# Reading a minibinder's interface with a DUF2288 protein

The surface our binder covers belongs to a DUF2288 domain-containing protein. It combines helical faces, strands and loops, with hydrophobic side chains lying among charged ones. The binder is a helical miniprotein of 90 residues.

Target sequence: MSSPQSPEEIKAKLNLETSRIHWHELQTYYARGQVVRVAPELDLLNVAAQLAADNKAQFEHWMSGGQVGEVAPDLARAWYDRNAELWAVVIAPWVLVQDRSGERLH

Starting binder: SNDDDDEAEDEALLKKVRIDIFLQKQDLRKYQREFREYLFEKGPDLDPDELKREIKEYNKYVKKIEKIIKKLEKLKAEIEKRIARRRRRQ

Predicted complex (target, then binder):
Amino acid sequence: MSSPQSPEEIKAKLNLETSRIHWHELQTYYARGQVVRVAPELDLLNVAAQLAADNKAQFEHWMSGGQVGEVAPDLARAWYDRNAELWAVVIAPWVLVQDRSGERLH
Amino acid sequence: SNDDDDEAEDEALLKKVRIDIFLQKQDLRKYQREFREYLFEKGPDLDPDELKREIKEYNKYVKKIEKIIKKLEKLKAEIEKRIARRRRRQ
Repeated sequence: MSSPQSPEEIKAKLNLETSRIHWHELQTYYARGQVVRVAPELDLLNVAAQLAADNKAQFEHWMSGGQVGEVAPDLARAWYDRNAELWAVVIAPWVLVQDRSGERLH
Repeated sequence: SNDDDDEAEDEALLKKVRIDIFLQKQDLRKYQREFREYLFEKGPDLDPDELKREIKEYNKYVKKIEKIIKKLEKLKAEIEKRIARRRRRQ
């Protein structure tokens, strides 16, 4: 039985569950306040792992620094207008999203 | 000036309320996950009346916390309106 003890193993498991999704499909979650924006300089899978681990101190730090937070109305409008393609990871009830313009996985 | 100080106070309060809402929601998620795990492990061994009572108490607590979160969301909206009104006057 393998244990997901290492950060790399945890991230690999989450990466298999990460999906690309278009903003129009996320609007209901956004209206419910369930979408969490992750700044492009952060590792989306690491942020997801910390959320799954209930690391409140890390999230308070990221949110205070503006790297994690709500999707501002102006940004949501911009994403709506172009139906932005975002990377998303679900840690229920949250949907973490990150705009990685130009980056794609096979 | 007083307008600059008021805006800074509102922005700081808004940030704090946003963080508080998120952390409260995350605490609720943790509580719900832990209760679900408890029922999975211990539920088969619980007396049916006790099980029913525990689920009822759980639902009651979740509703109480959701009501608190709704109050915080309303506070957030009030602060956002105050900021918007001030910016229109500037």

Nothing here is measured: the structures are computed, and the effect of each edit is inferred from the modelled interface. Each candidate is compared with the parent sequence, the best design up to that point. Edited positions lie in the binder's first helix unless stated otherwise.

## F to Q at position 22

Problem: What verdict would you give F to Q at position 22?

Solution: Strongly unfavourable; predicted binding falls sharply. The binder's F22 rests against the target's hydrophobic L51, F59, M63 and W94. With glutamine, no reliable bound arrangement emerges, probably because a polar amide is a poor partner for this patch.

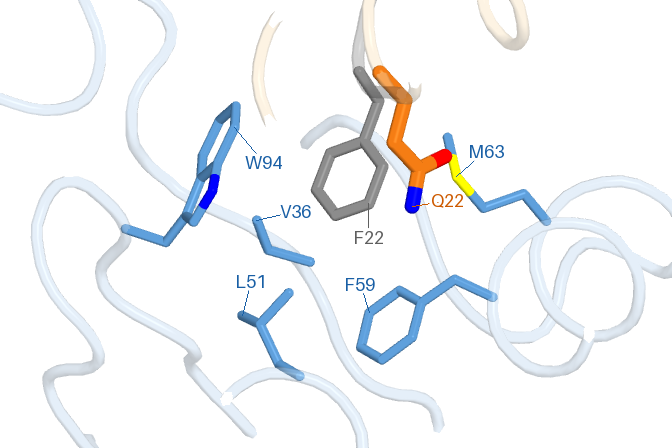
F to Q at position 22, overlaid on the parent's pose near target L51, F59, M63 and W94, with the old side chain gray, the new one orange and target residues blue. In every panel, a dashed line is a polar contact in that particular model; only those that persist from model to model count as bonds in the text.

## L to M at position 23

Problem: Does L to M at position 23 sacrifice binding strength?

Solution: No, predicted strength is preserved. Leucine lies against the target's K56 and E60, whose side chains have nonpolar stems. Methionine keeps that packing and also reaches target F59, without evident benefit. The parent keeps leucine.

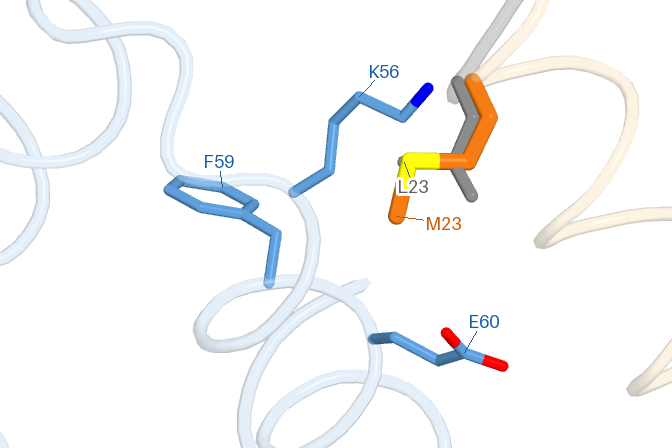
L to M at position 23, beside target K56, F59 and E60.

## Q to Y at position 26

Problem: Is the candidate with Q to Y at position 26 worse at binding than the parent sequence?

Solution: No, it is predicted to be better. Glutamine touches target L51 and hydrogen-bonds to its backbone, and to D54 and W94. Tyrosine instead lies against L51, D54 and K56 and hydrogen-bonds to the D54 backbone. Broader packing plausibly outweighs the lost bonds, and Y26 is carried forward.

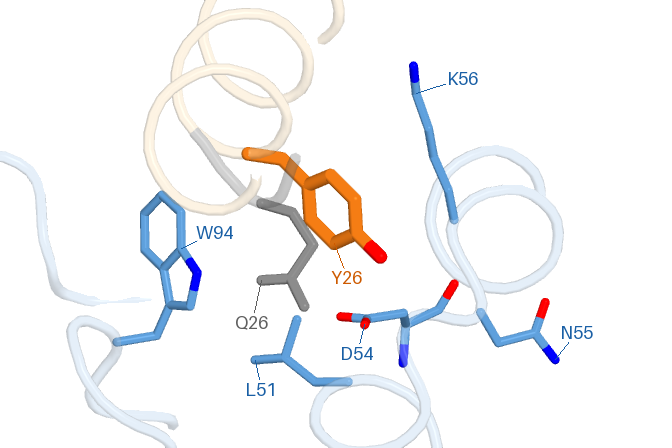
Q to Y at position 26, among target L51, D54, K56 and W94.

## R to Q at position 18

Problem: Is R to Q at position 18 expected to enhance or reduce affinity?

Solution: It is expected to enhance it. Arginine forms a salt bridge with target E70; glutamine stays against E70 and makes a hydrogen bond instead. The contacts alone don't explain the gain, though the binder's K76 already offers E70 a positive charge. Q18 joins the parent.

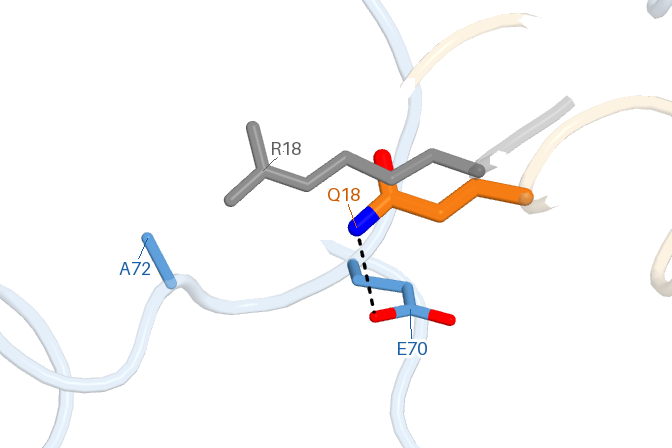
R to Q at position 18, near target E70 and A72.

## F to M at position 22

Problem: Is F to M at position 22 worth pursuing?

Solution: No, it is predicted to bind worse. Methionine keeps target M63 and picks up V36, but loses the aromatic F59 and W94. The binder's L23 and D27 also lose their packing against target K56, while L23 gains M63. Being hydrophobic seems insufficient here; the flat ring probably matters, and F22 stays.

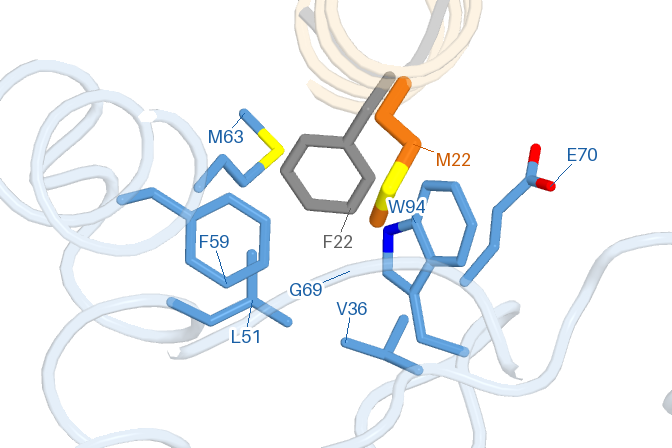
F to M at position 22, with target V36, F59, M63 and W94.

## R to Q at position 33

Problem: How does R to Q at position 33 alter recognition of the target?

Solution: Predicted recognition worsens. Arginine pairs with target D54, whereas glutamine finds no lasting partner. The binder's R29 loses its own salt bridge to D54, and although K30 gains one, it apparently doesn't compensate. R33 stays.

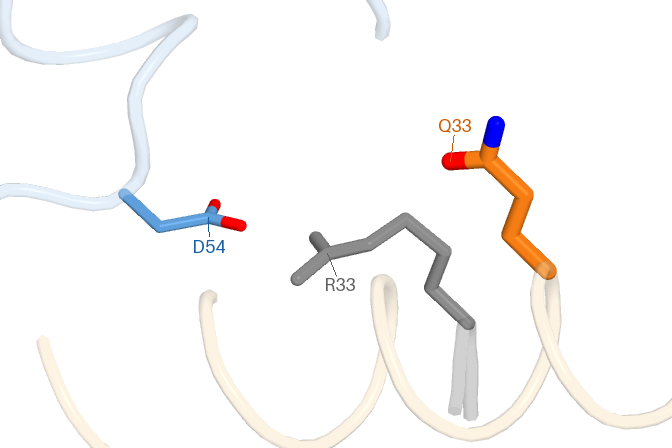
R to Q at position 33, near target D54.

## Q to E at position 18, I to V at position 19, D to N at position 27

Problem: What is your verdict on these three edits together?

Solution: Very unfavourable; predicted binding drops steeply, leaving no trustworthy pose. In the parent, Q18 hydrogen-bonds to target E70, I19 touches M63, and D27 pairs with K56. The edits could bring charge repulsion, reduced packing and a lost salt bridge, respectively, but we cannot apportion blame. None is kept.

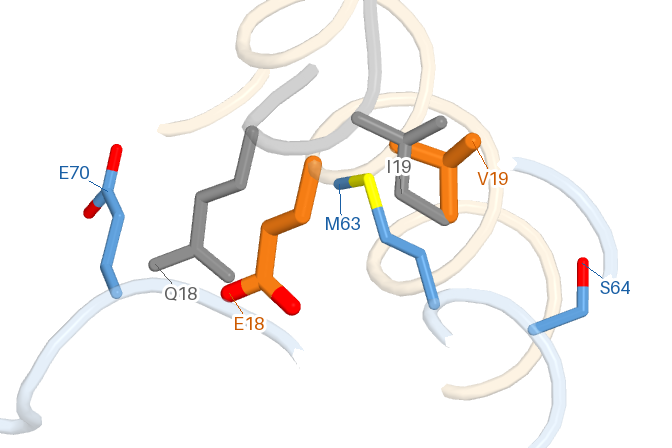
Q to E at position 18 and I to V at position 19, near target M63, S64 and E70.

## R to H at position 29

Problem: Does R to H at position 29 cost binding strength?

Solution: No, predicted strength holds about level. Arginine bridges to target D54, hydrogen-bonds to the A92 backbone, and leans on P93 and W94. Histidine retains only P93, while the binder's Y26 rearranges its hydrogen bonds. Arginine's extra contacts appear dispensable, but with no gain the parent is unchanged.

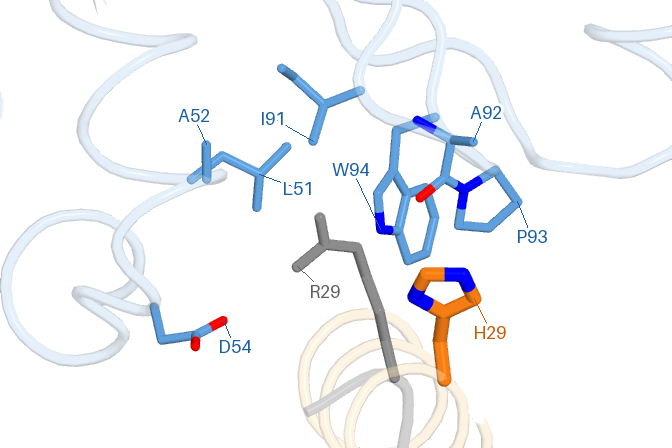
R to H at position 29, with target D54, A92, P93 and W94.

## R to K at position 36

Problem: Does R to K at position 36 make a poorer binder than the parent sequence?

Solution: No, the two are comparable in the prediction. Neither side chain makes lasting contact with the target, and the charge is conserved, so little changes. The parent keeps R36.

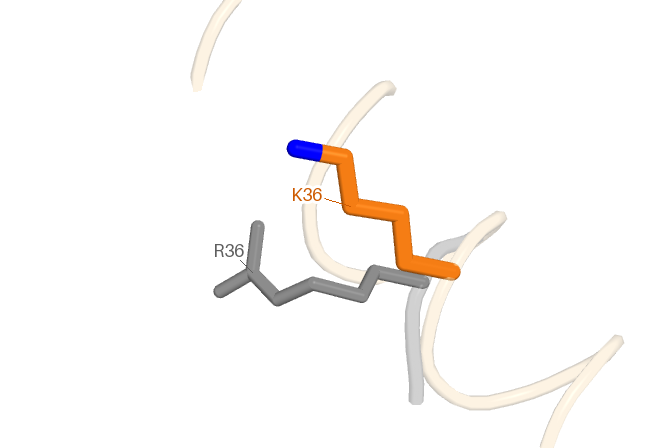
R to K at position 36, with no target residue close enough to draw.

## L to Q at position 23

Problem: Should we expect L to Q at position 23 to raise or lower affinity?

Solution: We should expect it to lower affinity greatly. Leucine's packing against target K56 and E60 gives way to a complex that cannot be placed with confidence. Since methionine is tolerated, this position seems to need a nonpolar side chain despite its charged neighbours. L23 stays.

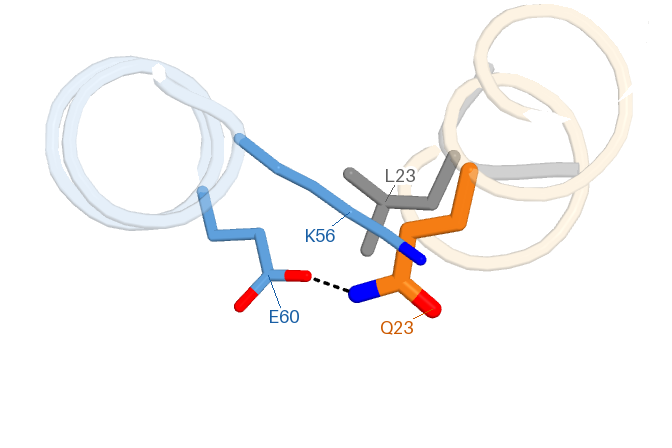
L to Q at position 23, beside target K56 and E60.

## I to V at position 19, L to R at position 23, R to Y at position 33

Problem: Is this combination worth pursuing for binding?

Solution: No, it is predicted to bind far worse, with no dependable pose. The edits shorten the side chain touching target M63, put a charge against K56 and E60, and remove a partner of D54. Earlier results make positions 23 and 33 suspects, but no edit is isolated, and all are dropped.

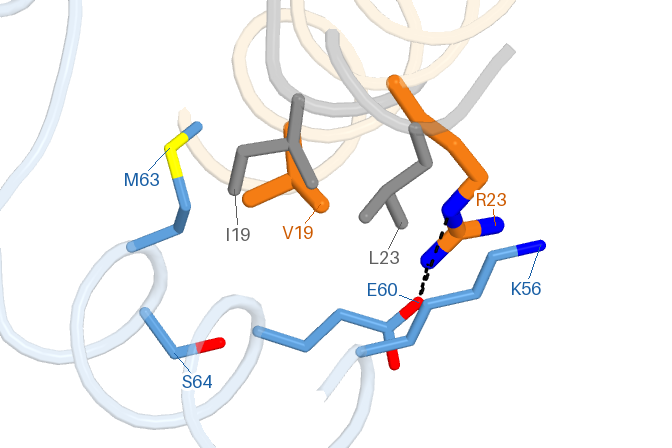
L to R at position 23 and I to V at position 19, near target K56, E60, M63 and S64.

## R to E at position 29

Problem: What does R to E at position 29 do to recognition?

Solution: Predicted recognition is essentially unchanged. Like histidine, glutamate keeps only target P93, giving up D54, A92 and W94, while the binder's K25 gains contact with W94. Tolerance of a reversed charge suggests that this salt bridge contributes little. The parent stands.

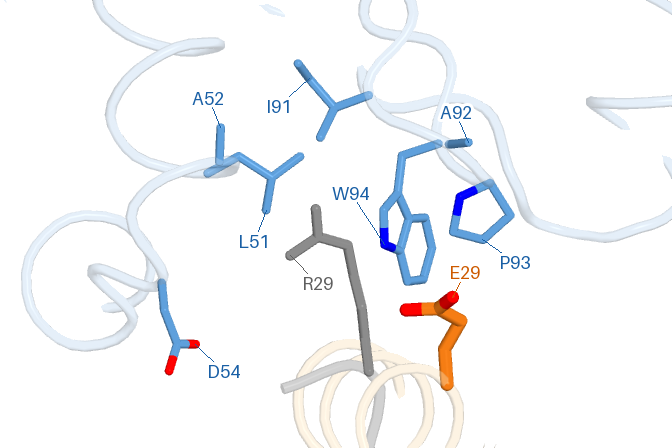
R to E at position 29, with target D54, A92, P93 and W94.

## D to Y at position 27

Problem: How would you judge D to Y at position 27?

Solution: Strongly unfavourable; modelled binding falls a long way. Aspartate nestles against target K56 and forms a salt bridge with it. With tyrosine, the binder's placement becomes uncertain. Lost charge, added bulk or both could be responsible, and D27 stays.

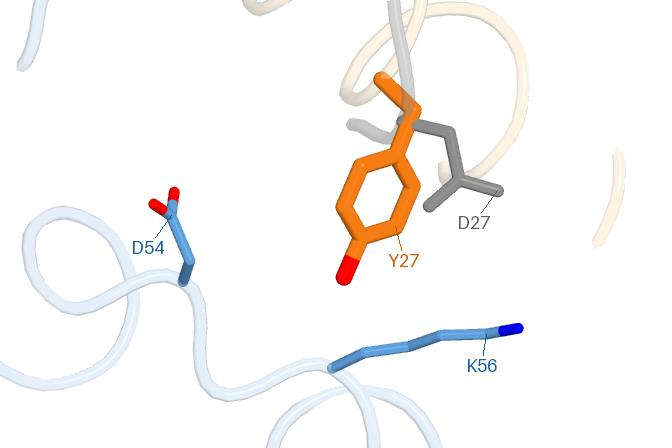
D to Y at position 27, near target D54 and K56.

## K to L at position 76

Problem: Does K to L at position 76, in the second helix, sacrifice binding strength?

Solution: Yes, much predicted strength is lost. Lysine forms a salt bridge with target E70, while the shorter, uncharged leucine makes no lasting contact. That bridge may anchor the second helix, and K76 is retained.

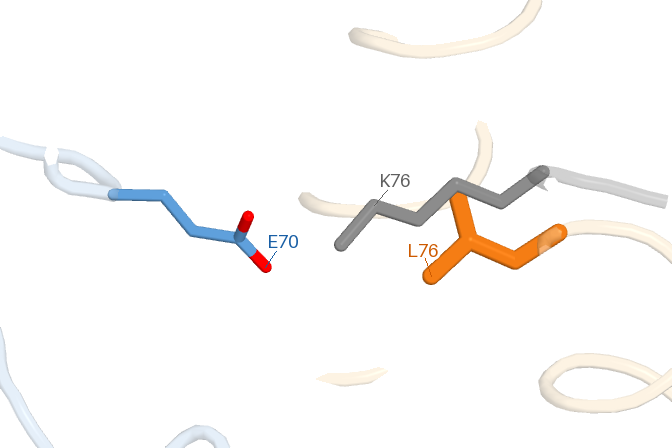
K to L at position 76, near target E70.

## K to Y at position 76

Problem: Is K to Y at the same second-helix position worse for binding than the parent sequence?

Solution: Yes, it is predicted to be far worse. Tyrosine only grazes target E70, and the binder's R29 loses contact with W94. Both replacements remove the positive charge, which suggests that E70 needs it here. K76 stays.

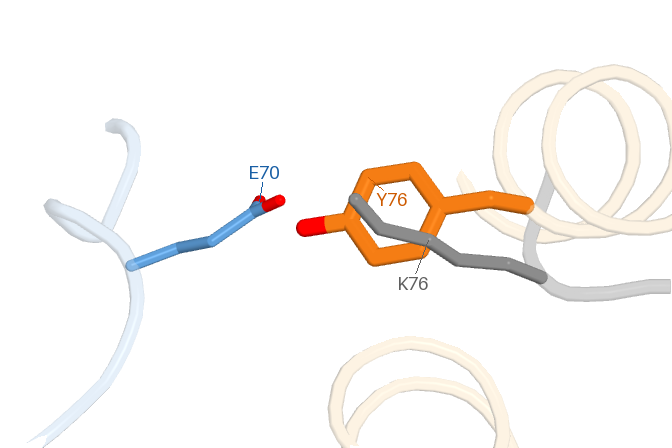
K to Y at position 76, near target E70.

## Y to M at position 26, R to H at position 29, E to R at position 66

Problem: Are these edits together expected to enhance or reduce affinity?

Solution: They are expected to enhance it greatly. M26 gives up tyrosine's backbone hydrogen bonds, keeps target L51, D54 and K56, and reaches F59 and W94. H29 rests on P93 and W94, without arginine's bonds to D54 and A92. Position 66, in the second helix, has no lasting target contact before or after. The binder's F22 also gains target V36 and L51, and I19 gains S64.

A flexible methionine may fit the hydrophobic patch more closely, and H29 alone was neutral, but nothing isolates the source of the gain. All three edits are carried forward.

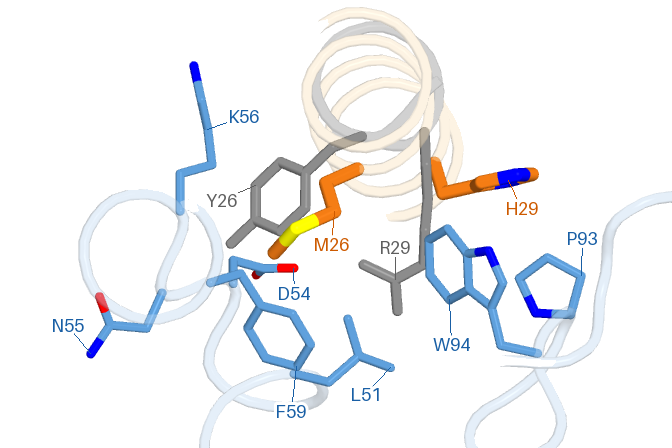
Y to M at position 26 and R to H at position 29, among target L51, D54, K56, F59, P93 and W94.

## L to I at position 23, K to Q at position 25, R to N at position 33

Problem: Is this candidate worth pursuing?

Solution: No, its predicted binding is worse. I23 keeps leucine's contacts with target K56 and E60. K25 brushes target G33 and W94, and Q25 brushes only W94. N33 loses the salt bridge to target D54; the binder's K30 takes up that pairing, but its D27 now sits near D54's like charge. This echoes glutamine at position 33, although the edits cannot be separated. None is kept.

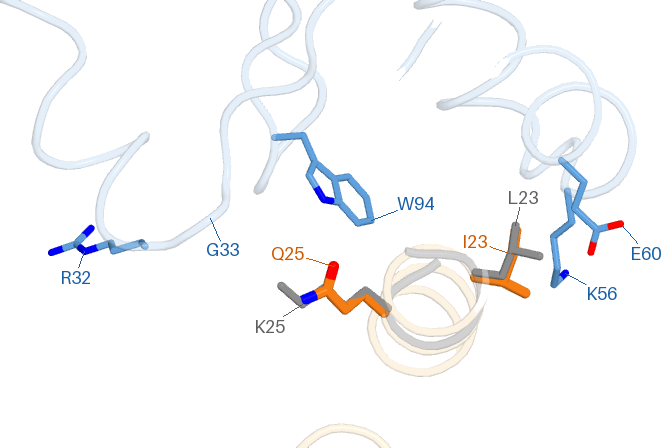
L to I at position 23 and K to Q at position 25, near target G33, K56, E60 and W94.

## What the target asks of a binder

The best design is the sixteenth candidate, with a confidently modelled interface and predicted binding far better than at the start. It carries R to Q at position 18, Q to M at position 26, R to H at position 29 and E to R at position 66.

Final binder: SNDDDDEAEDEALLKKVQIDIFLQKMDLHKYQREFREYLFEKGPDLDPDELKREIKEYNKYVKKIRKIIKKLEKLKAEIEKRIARRRRRQ

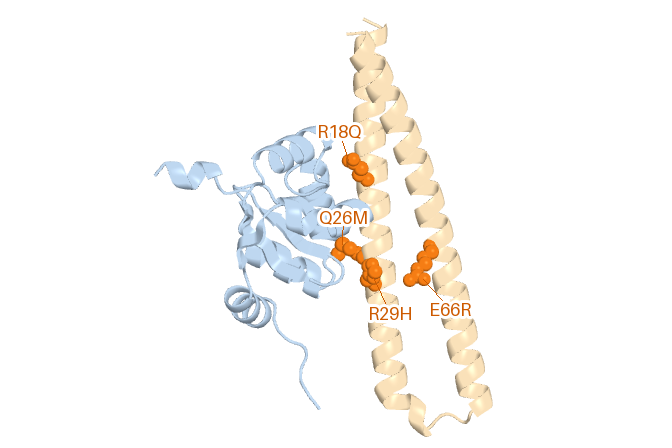
The final complex, with the target pale blue, the binder pale orange and side chains that differ from the start as orange spheres.

The predictions favor a hydrophobic centre on the binder's first helix. Position 22 wants phenylalanine against target V36, L51, F59, M63 and W94, and position 23 wants a nonpolar side chain such as leucine or methionine. At position 26, packing appears more useful than hydrogen bonding, with methionine in the best combination. I19 covers target M63 and S64, though it is never tested alone.

Around that centre, the predictions favor binder D27 opposite target K56, R33 opposite D54, and K76 opposite E70, with glutamine preferred to arginine at position 18. Position 29 tolerates varied chemistry, and position 36 accepts lysine. Avoid polar side chains at positions 22 and 23, losing the ring at position 22, and removing the charges at positions 27, 33 and 76.